# Designing a nanobody against NDUFA2

The target is NADH dehydrogenase [ubiquinone] 1 alpha subcomplex subunit 2 (NDUFA2).

Target sequence: MAAAAVVRGIGSNLSKNLREIRLHLCQISAASQGTRDFIEQHYVTLKKANPQFPILIRECSGVQPVLWARYGFGKEHSVSLDNMSAEQVAKALETVVNAKP

Starting nanobody, numbered sequentially: QVQLVESGGGMVQPGGSLRLSCAASGFTFSKSQMSWVRRAPGKGPEWVSSIHNPIGLTLYADSVKGRFTISRDNAKNTLYLQMNSLKPEDTALYYCAKHNTSEDPSGLDWGQGTQVTVSS

Predicted starting complex, target first:
């Protein structure tokens, strides 16, 4: 519920400051559960609202969940999503969307 | 070597306050994402709060939002958790954690923890 409100607030604004996001996660680990939940519950909403924006999802065994945010001019930030819930993942995404590099 | 040393725990009555500190060394503190994690008796680790200053991120678990405040002092390489309006369910061993990202899949570096006990 709270994650859905955050995703609605982002709306079509993924490209406001960002060129790309990447979500790295493990397909089975507890540490990535919130990231998997966020993708399952909200990816389609984000993609429909932002059809031209690259959202890359990489699932690998044994990796820690990380949100990568790529901005213009070669600037990137990473945010660990380790053991975060889907709501907290949504908040991390909102933060990187609104950050100015 | 990453070193994290928590302090400031103790016994307190419900409604009371404590301020936890975490002295950090062995890494670039000002650029690191830091968290507080707690482990209550008989339970697994529960994330409490995170701070990532370069992007302006502060996050709180719903159970502590409005009562706990995470902060950091980059000049002193110290992470803080101000805990107000403490409840018996906040009783736990509180750990300072440094997040590892990018090419290092090792996850978190942890301290030894500081015990917080809330009881009448």
């Amino acid at each position: 519920m709270a994650a859905a409100a955050v995703v609605r607030g982002i709306g079509s604004n993924l490209s406001k400051n960002l060129r790309e996001i990447r979500l790295h996660l493990c397909q089975i680990s507890a540490a990535s559960q919130g990231t998997r939940d966020f993708i399952e519950q909200h990816y389609v909403t984000l993609k429909k609202a932002n059809p031209q924006f690259p959202i890359l999802i990489r699932e690998c065994s044994g990796v820690q969940p990380v949100l990568w945010a790529r901005y213009g001019f070669g600037k990137e930030h990473s945010v660990s999503l380790d053991n975060m819930s889907a709501e907290q993942v949504a908040k991390a995404l909102e933060t990187v969307v609104n950050a100015k590099p | 070597q990453v070193q994290l040393v928590e302090s400031g725990g103790g016994m307190v009555q419900p409604g009371g306050s404590l301020r936890l500190s975490c002295a950090a060394s062995g890494f670039t503190f000002s650029k690191s994402q830091m968290s507080w994690v707690r482990r209550a008796p008989g339970k697994g680790p529960e994330w409490v709060s995170s701070i990532h200053n370069p992007i302006g991120l502060t996050l709180y678990a719903d159970s502590v939002k409005g009562r706990f405040t995470i902060s950091r002092d980059n000049a002193k390489n110290t992470l803080y958790l101000q805990m107000n309006s403490l409840k018996p369910e906040d009783t736990a061993l509180y750990y300072c954690a440094k997040h590892n990202t990018s090419e290092d899949p090792s996850g978190l570096d942890w301290g030894q923890g500081t015990q917080v006990t809330v009881s009448s």

All structures and binding effects here are predictions, not measurements.

## Design 1

Q: Is predicted binding lost on mutating the nanobody's leucine 59 to tyrosine?

A: Yes, it declines. In CDR2, Leu59 rests against target Met84 and Lys91. Tyrosine yields no reliable pose, perhaps because its ring is too bulky. The starting nanobody remains the incumbent, the best design so far.

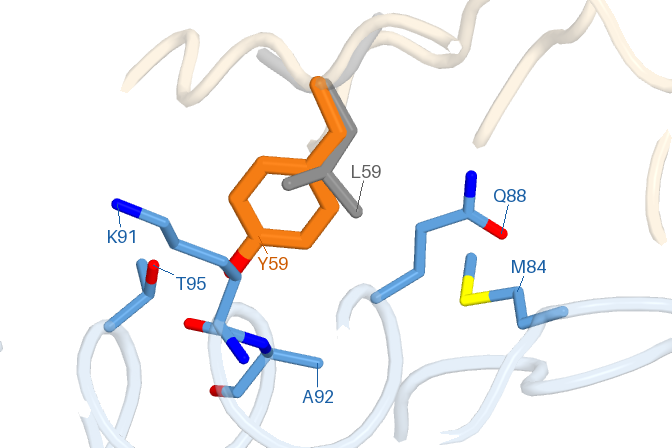
Leucine 59 (gray) to tyrosine (orange), overlaid on the earlier pose, with target Met84, Gln88 and Lys91 (blue). Each close-up shows one of several predicted models, with close polar atoms joined by dashes; some don't hold up in repeat predictions, and the text doesn't count them.

## Design 2

Q: Would proline 105 to tyrosine bind better or worse than the incumbent?

A: Better, by prediction, and it is kept. In CDR3, Pro105 grazes target Gly62 and Gln64. Tyrosine makes no lasting contact, but neighboring Ser106 now meets target Gln64, suggesting that removing proline lets the loop resettle.

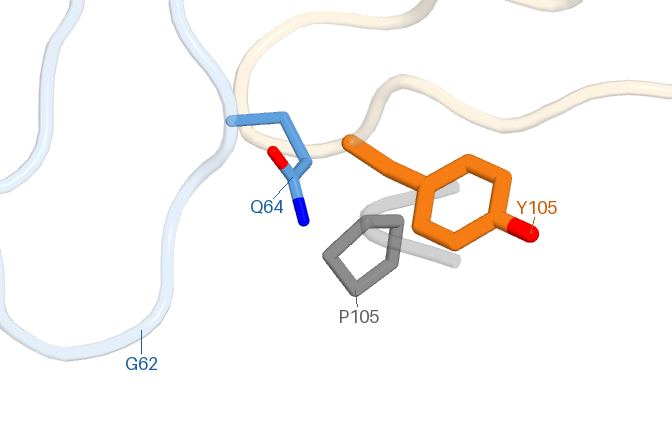
Proline 105 to tyrosine, with target Gly62 and Gln64.

## Design 3

Q: How should isoleucine 55 to leucine, leucine 57 to isoleucine and aspartate 104 to asparagine together rank against the incumbent?

A: Far below it in predicted binding. Ile55 and Leu57 cover target His77, Lys91, Ala92, Thr95 and Ala99, while Asp104 pairs with target Arg58. No convincing complex forms; altered branching or the lost charge could be responsible.

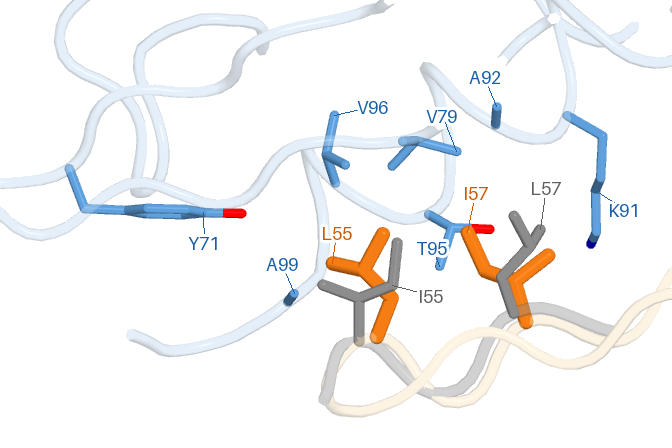
Isoleucine 55 to leucine and leucine 57 to isoleucine, overlaid on the earlier pose, with target Lys91, Thr95 and Ala99.

## Design 4

Q: Does histidine 52 to asparagine make a tighter or looser binder than the incumbent?

A: Neither; predicted affinity is similar, and the incumbent stays. Both side chains hydrogen-bond to the backbone of target Ser78. Packing against target Val79 disappears, possibly offset by new backbone hydrogen bonds from binder Thr58 and Tyr60 to target Lys91 and Gln88.

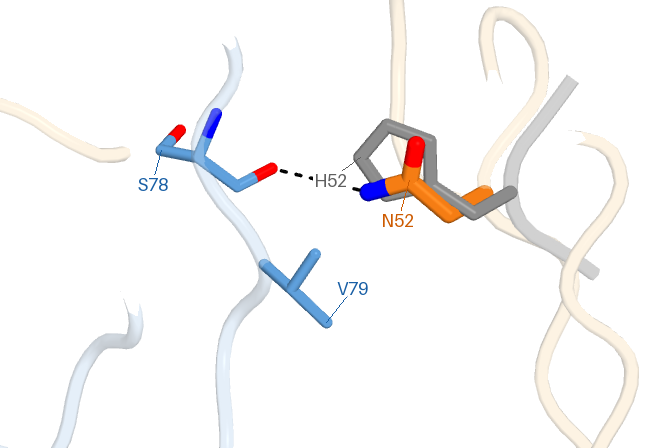
Histidine 52 to asparagine, with target Ser78 and Val79.

## Design 5

Q: Up, down or flat: how do histidine 52 to asparagine, threonine 101 to isoleucine and leucine 108 to lysine affect predicted binding?

A: Up, and all three carry forward. Thr101 hydrogen-bonds to target Ser78 and touches Ser80; isoleucine gives up that bond but packs against both serines and hydrophobic Val66 and Trp68. Lys108 forms a salt bridge with target Asp82, where leucine had no steady partner. Asn52 keeps its backbone bond and is neutral alone, so the gain probably involves the other mutations.

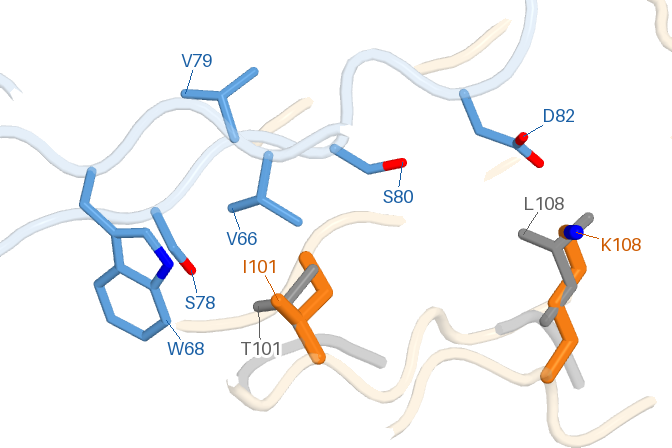
Threonine 101 to isoleucine and leucine 108 to lysine, with target Val66, Trp68 and Asp82.

## Design 6

Q: Is predicted binding lost with proline 54 to glycine, threonine 58 to asparagine and isoleucine 101 to leucine?

A: Yes, it falls. Gly54, like proline, only brushes target His77. Asn58 loses the backbone bond to target Lys91, and Leu101 misses target Trp68 and Ser78. New hydrogen bonds from binder Gln33 and Asn52 apparently cannot compensate.

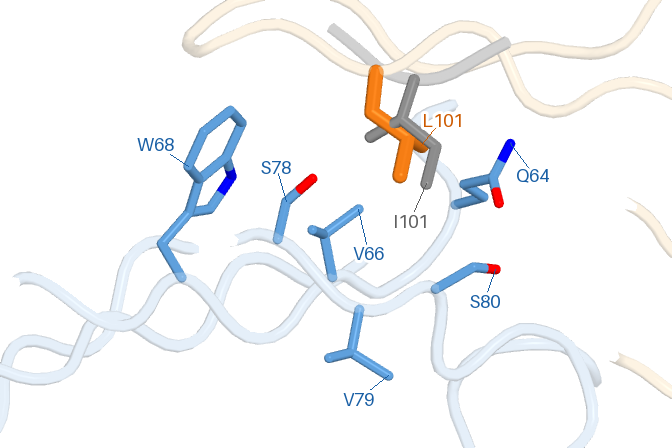
Isoleucine 101 to leucine, with target Val66, Trp68 and Ser80.

## Design 7

Q: Would a design with asparagine 52 to tyrosine, isoleucine 55 to phenylalanine and threonine 58 to aspartate bind better or worse than the incumbent?

A: Worse, as modeled. Tyr52 trades the bond to target Ser78 for packing against Val79. Phe55 reaches target Val79 and Val96 but leaves Thr95, and Asp58 loses the bond to target Lys91. The added packing may not repay those hydrogen bonds.

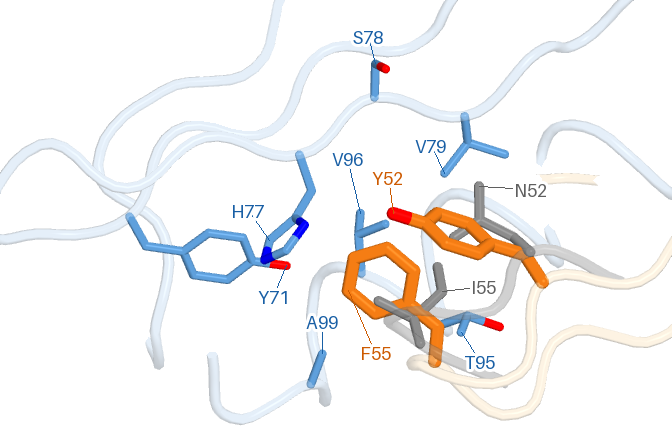
Isoleucine 55 to phenylalanine and asparagine 52 to tyrosine, with target Ser78, Val79 and Val96.

## Design 8

Q: How should serine 106 to tyrosine rank against the incumbent?

A: About level in predicted binding, so it is not kept. Tyrosine retains serine's contact with target Gln64, adds Val66 and Ser80, and hydrogen-bonds to the latter. The contacts do not explain why nothing is gained.

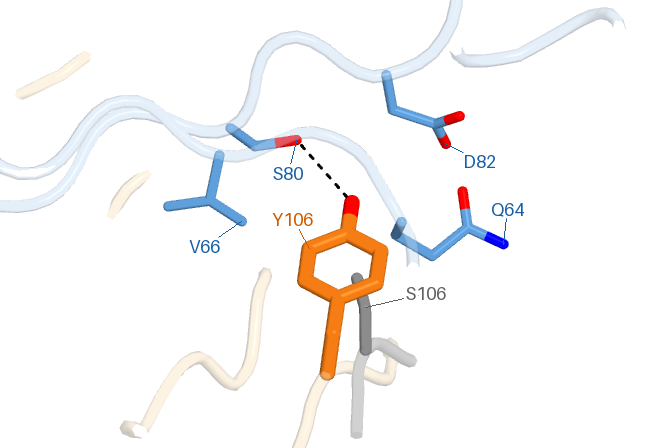
Serine 106 to tyrosine, with target Gln64, Val66 and Ser80.

## Design 9

Q: Do leucine 57 to proline, histidine 99 to phenylalanine and glutamate 103 to leucine make a tighter or looser binder?

A: Much looser than the incumbent, by prediction. Leu57 lies against the target helix at Lys91, Ala92 and Thr95, His99 meets target Ser80, and Glu103 skims target His24. The variant cannot be placed reliably. Proline may distort CDR2, though its effect is not isolated.

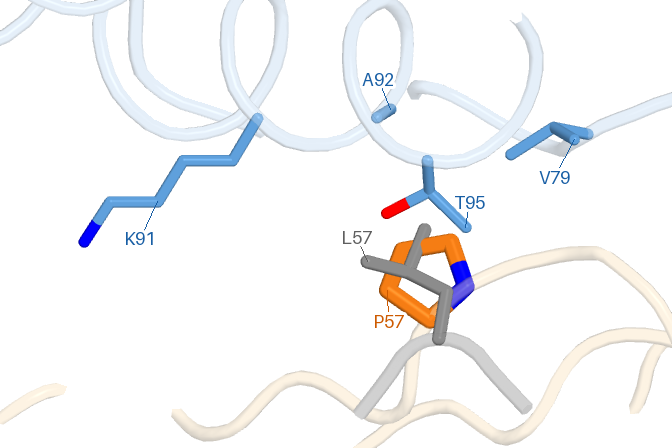
Leucine 57 to proline, with target Lys91, Ala92 and Thr95.

## Design 10

Q: Up, down or flat: where does predicted binding go with leucine 59 to tryptophan, glutamate 103 to serine and lysine 108 to aspartate?

A: Far down, with no dependable pose. Glu103 has little contact to lose, but tryptophan may crowd leucine's place against target Met84 and Gln88, and Asp108 could repel lysine's partner, target Asp82.

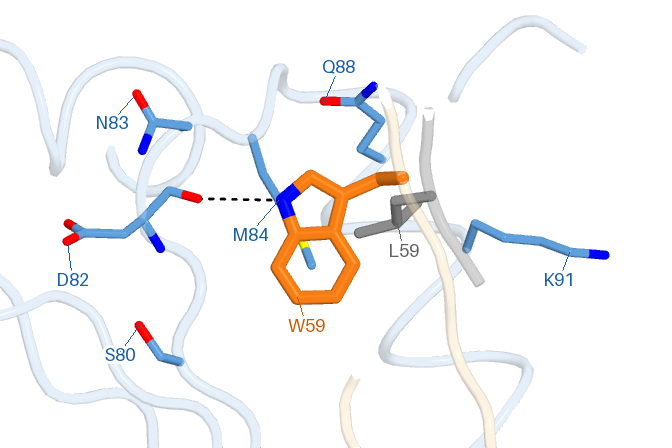
Leucine 59 to tryptophan, with target Met84 and Gln88.

## Design 11

Q: Is predicted binding lost with asparagine 52 to aspartate, proline 54 to aspartate and isoleucine 101 to tryptophan?

A: Yes, it weakens, and the nanobody docks differently. Asp52 lacks the bond to target Ser78. Position 54 moves from target His77 to Lys91, near the like-charged Glu87. Trp101, perhaps too large for the target's Val66 and Trp68 patch, merely grazes Gly9 and Ile10.

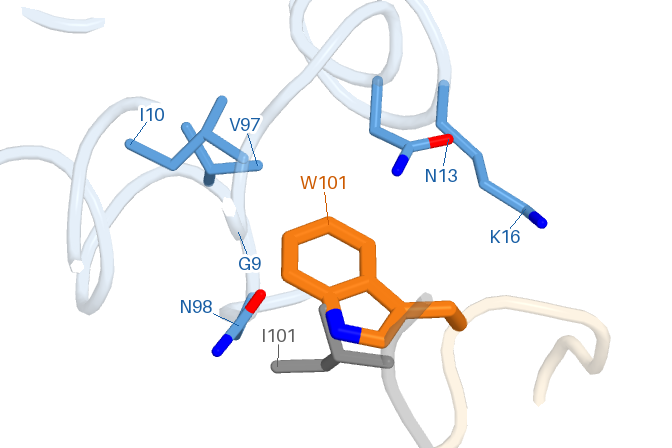
Isoleucine 101 to tryptophan, with the old binder overlaid on the new pose near target Gly9 and Ile10.

## Design 12

Q: Would leucine 59 to aspartate bind better or worse than the incumbent?

A: Worse, by prediction. Aspartate gains a salt bridge to target Lys91 but surrenders packing against Met84 and Gln88. Alongside the aromatic substitutions, this suggests that position 59 suits a medium-sized hydrophobic residue.

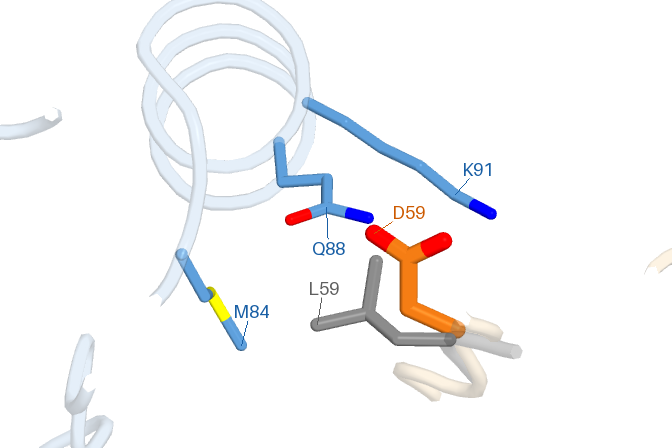
Leucine 59 to aspartate, with target Met84, Gln88 and Lys91.

## Design 13

Q: Where should isoleucine 55 to valine rank against the incumbent?

A: Below it in predicted binding. One carbon smaller, valine keeps target His77 and Thr95 but misses Ala99. That reach seems to outweigh new polar contacts from binder Gln33 and Asp104 to target Ser78 and Arg58.

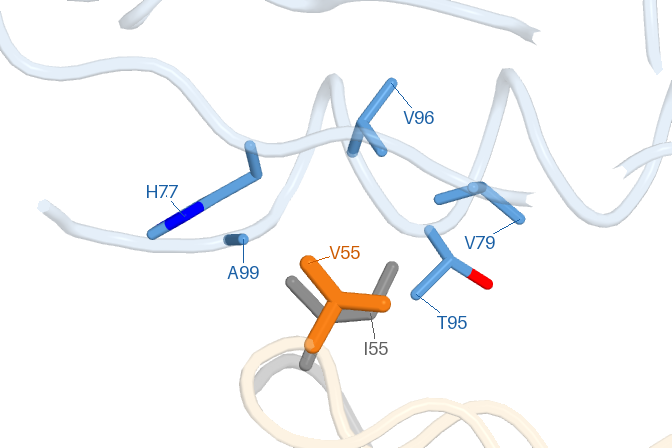
Isoleucine 55 to valine, with target His77, Thr95 and Ala99.

## Design 14

Q: Does glutamine 33 to asparagine make a tighter or looser binder than the incumbent?

A: Far looser, as computed. In CDR1, Gln33 lies against target Ser80 and hydrogen-bonds to its backbone. The shorter asparagine bonds to target Ser78 instead, while binder Asn52 loses its bond there and Leu59 leaves target Gln88. Glutamine's length may keep the interface aligned.

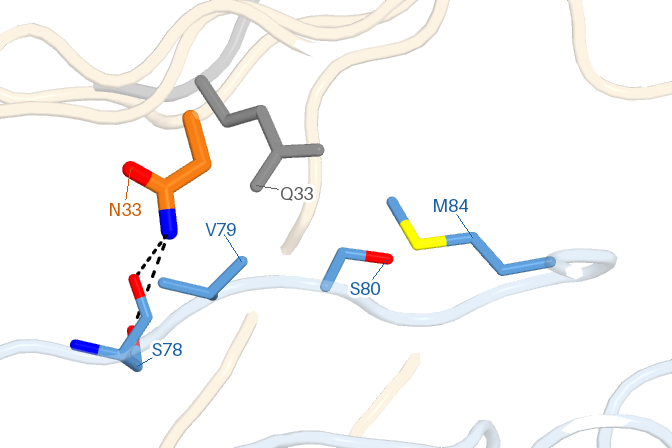
Glutamine 33 to asparagine, with target Ser78 and Ser80.

## Design 15

Q: Up, down or flat: how does lysine 31 to aspartate affect predicted binding?

A: Up, making this the incumbent. Neither residue touches the target consistently, so contacts offer no explanation. Longer-range electrostatics might contribute.

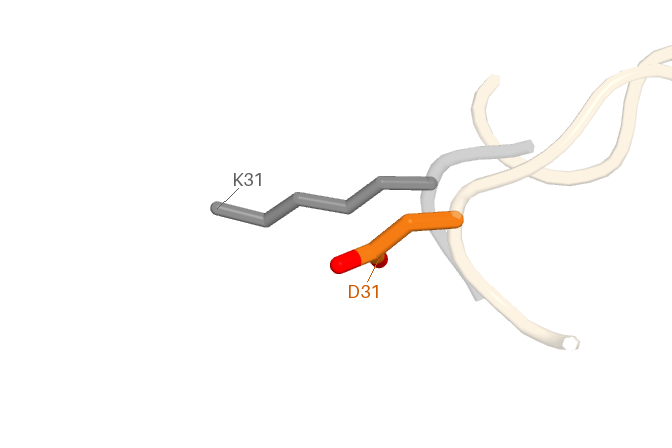
Lysine 31 to aspartate, with no target residue close enough to draw.

## Design 16

Q: Is predicted binding lost with threonine 58 to isoleucine, aspartate 104 to glycine and glycine 107 to serine?

A: No, it improves, and all three are kept. Where Asp104 had no steady partner, Gly104 makes a backbone-to-backbone hydrogen bond with target Gln64, which the backbone of binder Asn100 also engages. Ser107, like glycine, only skims that glutamine. Binder Pro54 and Ile55 gain packing against target His77 and Val96.

In exchange, Ile58 loses the bond to target Lys91, binder Trp47 and Tyr60 leave target Gln88, and Glu103 parts from target Arg22. Glycine's flexibility may permit this rearrangement, but the mutations arrive together.

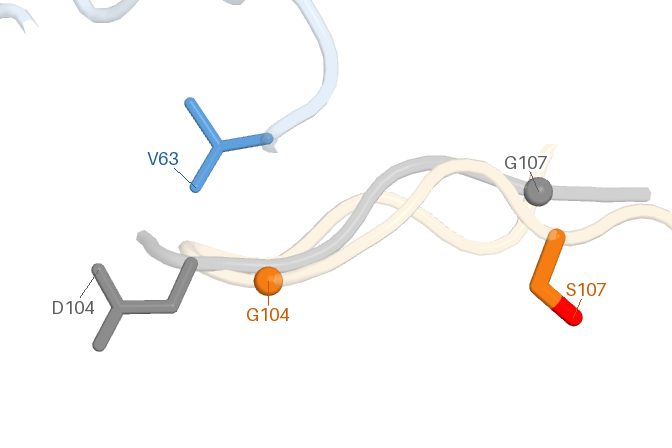
Aspartate 104 to glycine and glycine 107 to serine, with the old binder overlaid on the new pose near target Val63.

## Design 17

Q: Would tyrosine 105 to phenylalanine bind better or worse than the incumbent?

A: Much worse, by prediction. Tyr105 now rests on target Gly62 and bonds through its backbone to Gln64. Phenylalanine holds neither contact, and binder Asn100 also releases Gln64. The missing hydroxyl has no evident hydrogen-bond partner on the target, so it may support the loop's shape.

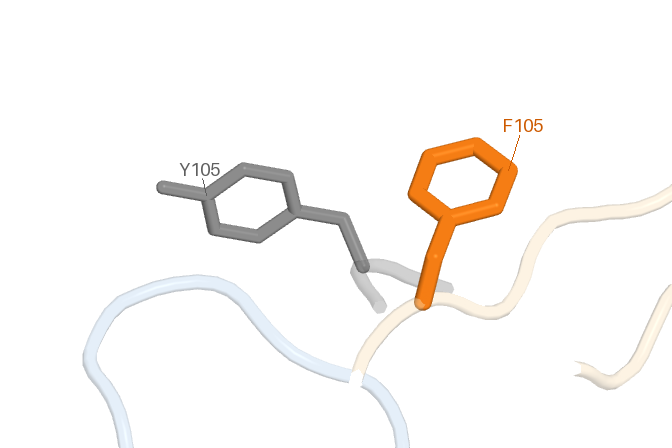
Tyrosine 105 to phenylalanine, with the old binder overlaid on the new pose and no target residue close enough to draw.

## Design 18

Q: How should glycine 104 to asparagine rank against the incumbent?

A: Far below it in predicted binding. Asparagine hydrogen-bonds to target Arg58, but binder positions 100 and 104 lose their backbone bonds to target Gln64, and CDR2 packing thins. This supports a role for glycine in the incumbent's loop conformation.

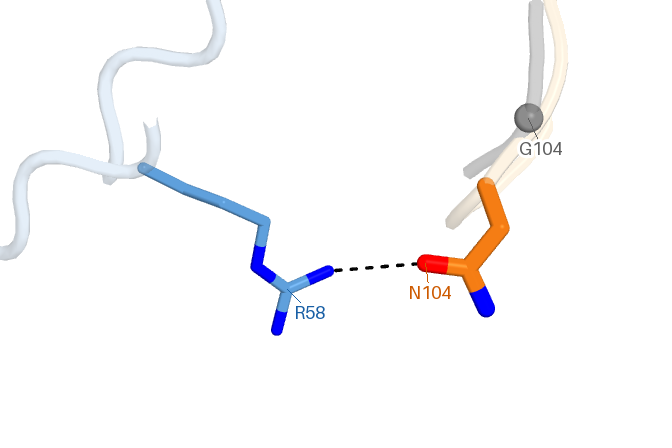
Glycine 104 to asparagine, with the old binder overlaid on the new pose near target Arg58.

## What the predictions favor

Design 16 is the best overall, with a confidently modeled interface and far better predicted binding than the start.

Its sequence: QVQLVESGGGMVQPGGSLRLSCAASGFTFSDSQMSWVRRAPGKGPEWVSSINNPIGLILYADSVKGRFTISRDNAKNTLYLQMNSLKPEDTALYYCAKHNISEGYSSKDWGQGTQVTVSS

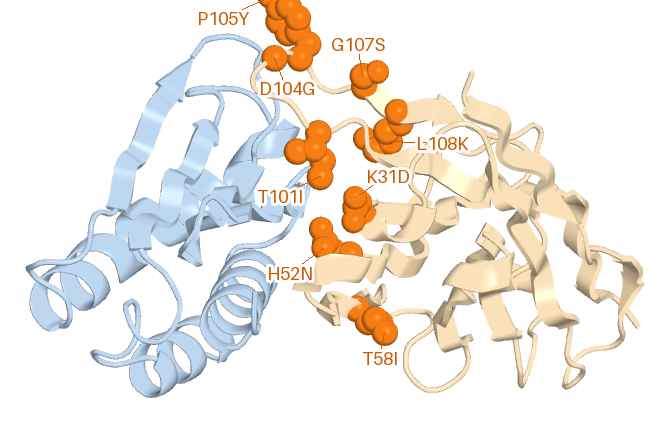
The final complex, with the target pale blue, the binder pale orange and mutated side chains as orange spheres.

Along the target strand bearing Ser78 and Ser80, the predictions favor hydrogen-bonding binder residues: Gln33, His99, and asparagine or histidine at 52. Against the target's helix and nearby residues, they favor aliphatic Ile55, Leu57 and Leu59.

In CDR3, the favored combination puts hydrophobic Ile101 on target Val66 and Trp68, positive Lys108 beside target Asp82, and Gly104 and Tyr105 where their backbones reach target Gln64. Away from the contacts, aspartate is preferred to lysine at binder position 31.

The predictions argue against shortening Gln33 or Ile55, placing an aromatic or acidic residue at 59, giving Gly104 a side chain, or removing Tyr105's hydroxyl. A new salt bridge or extra contact does not by itself improve predicted binding.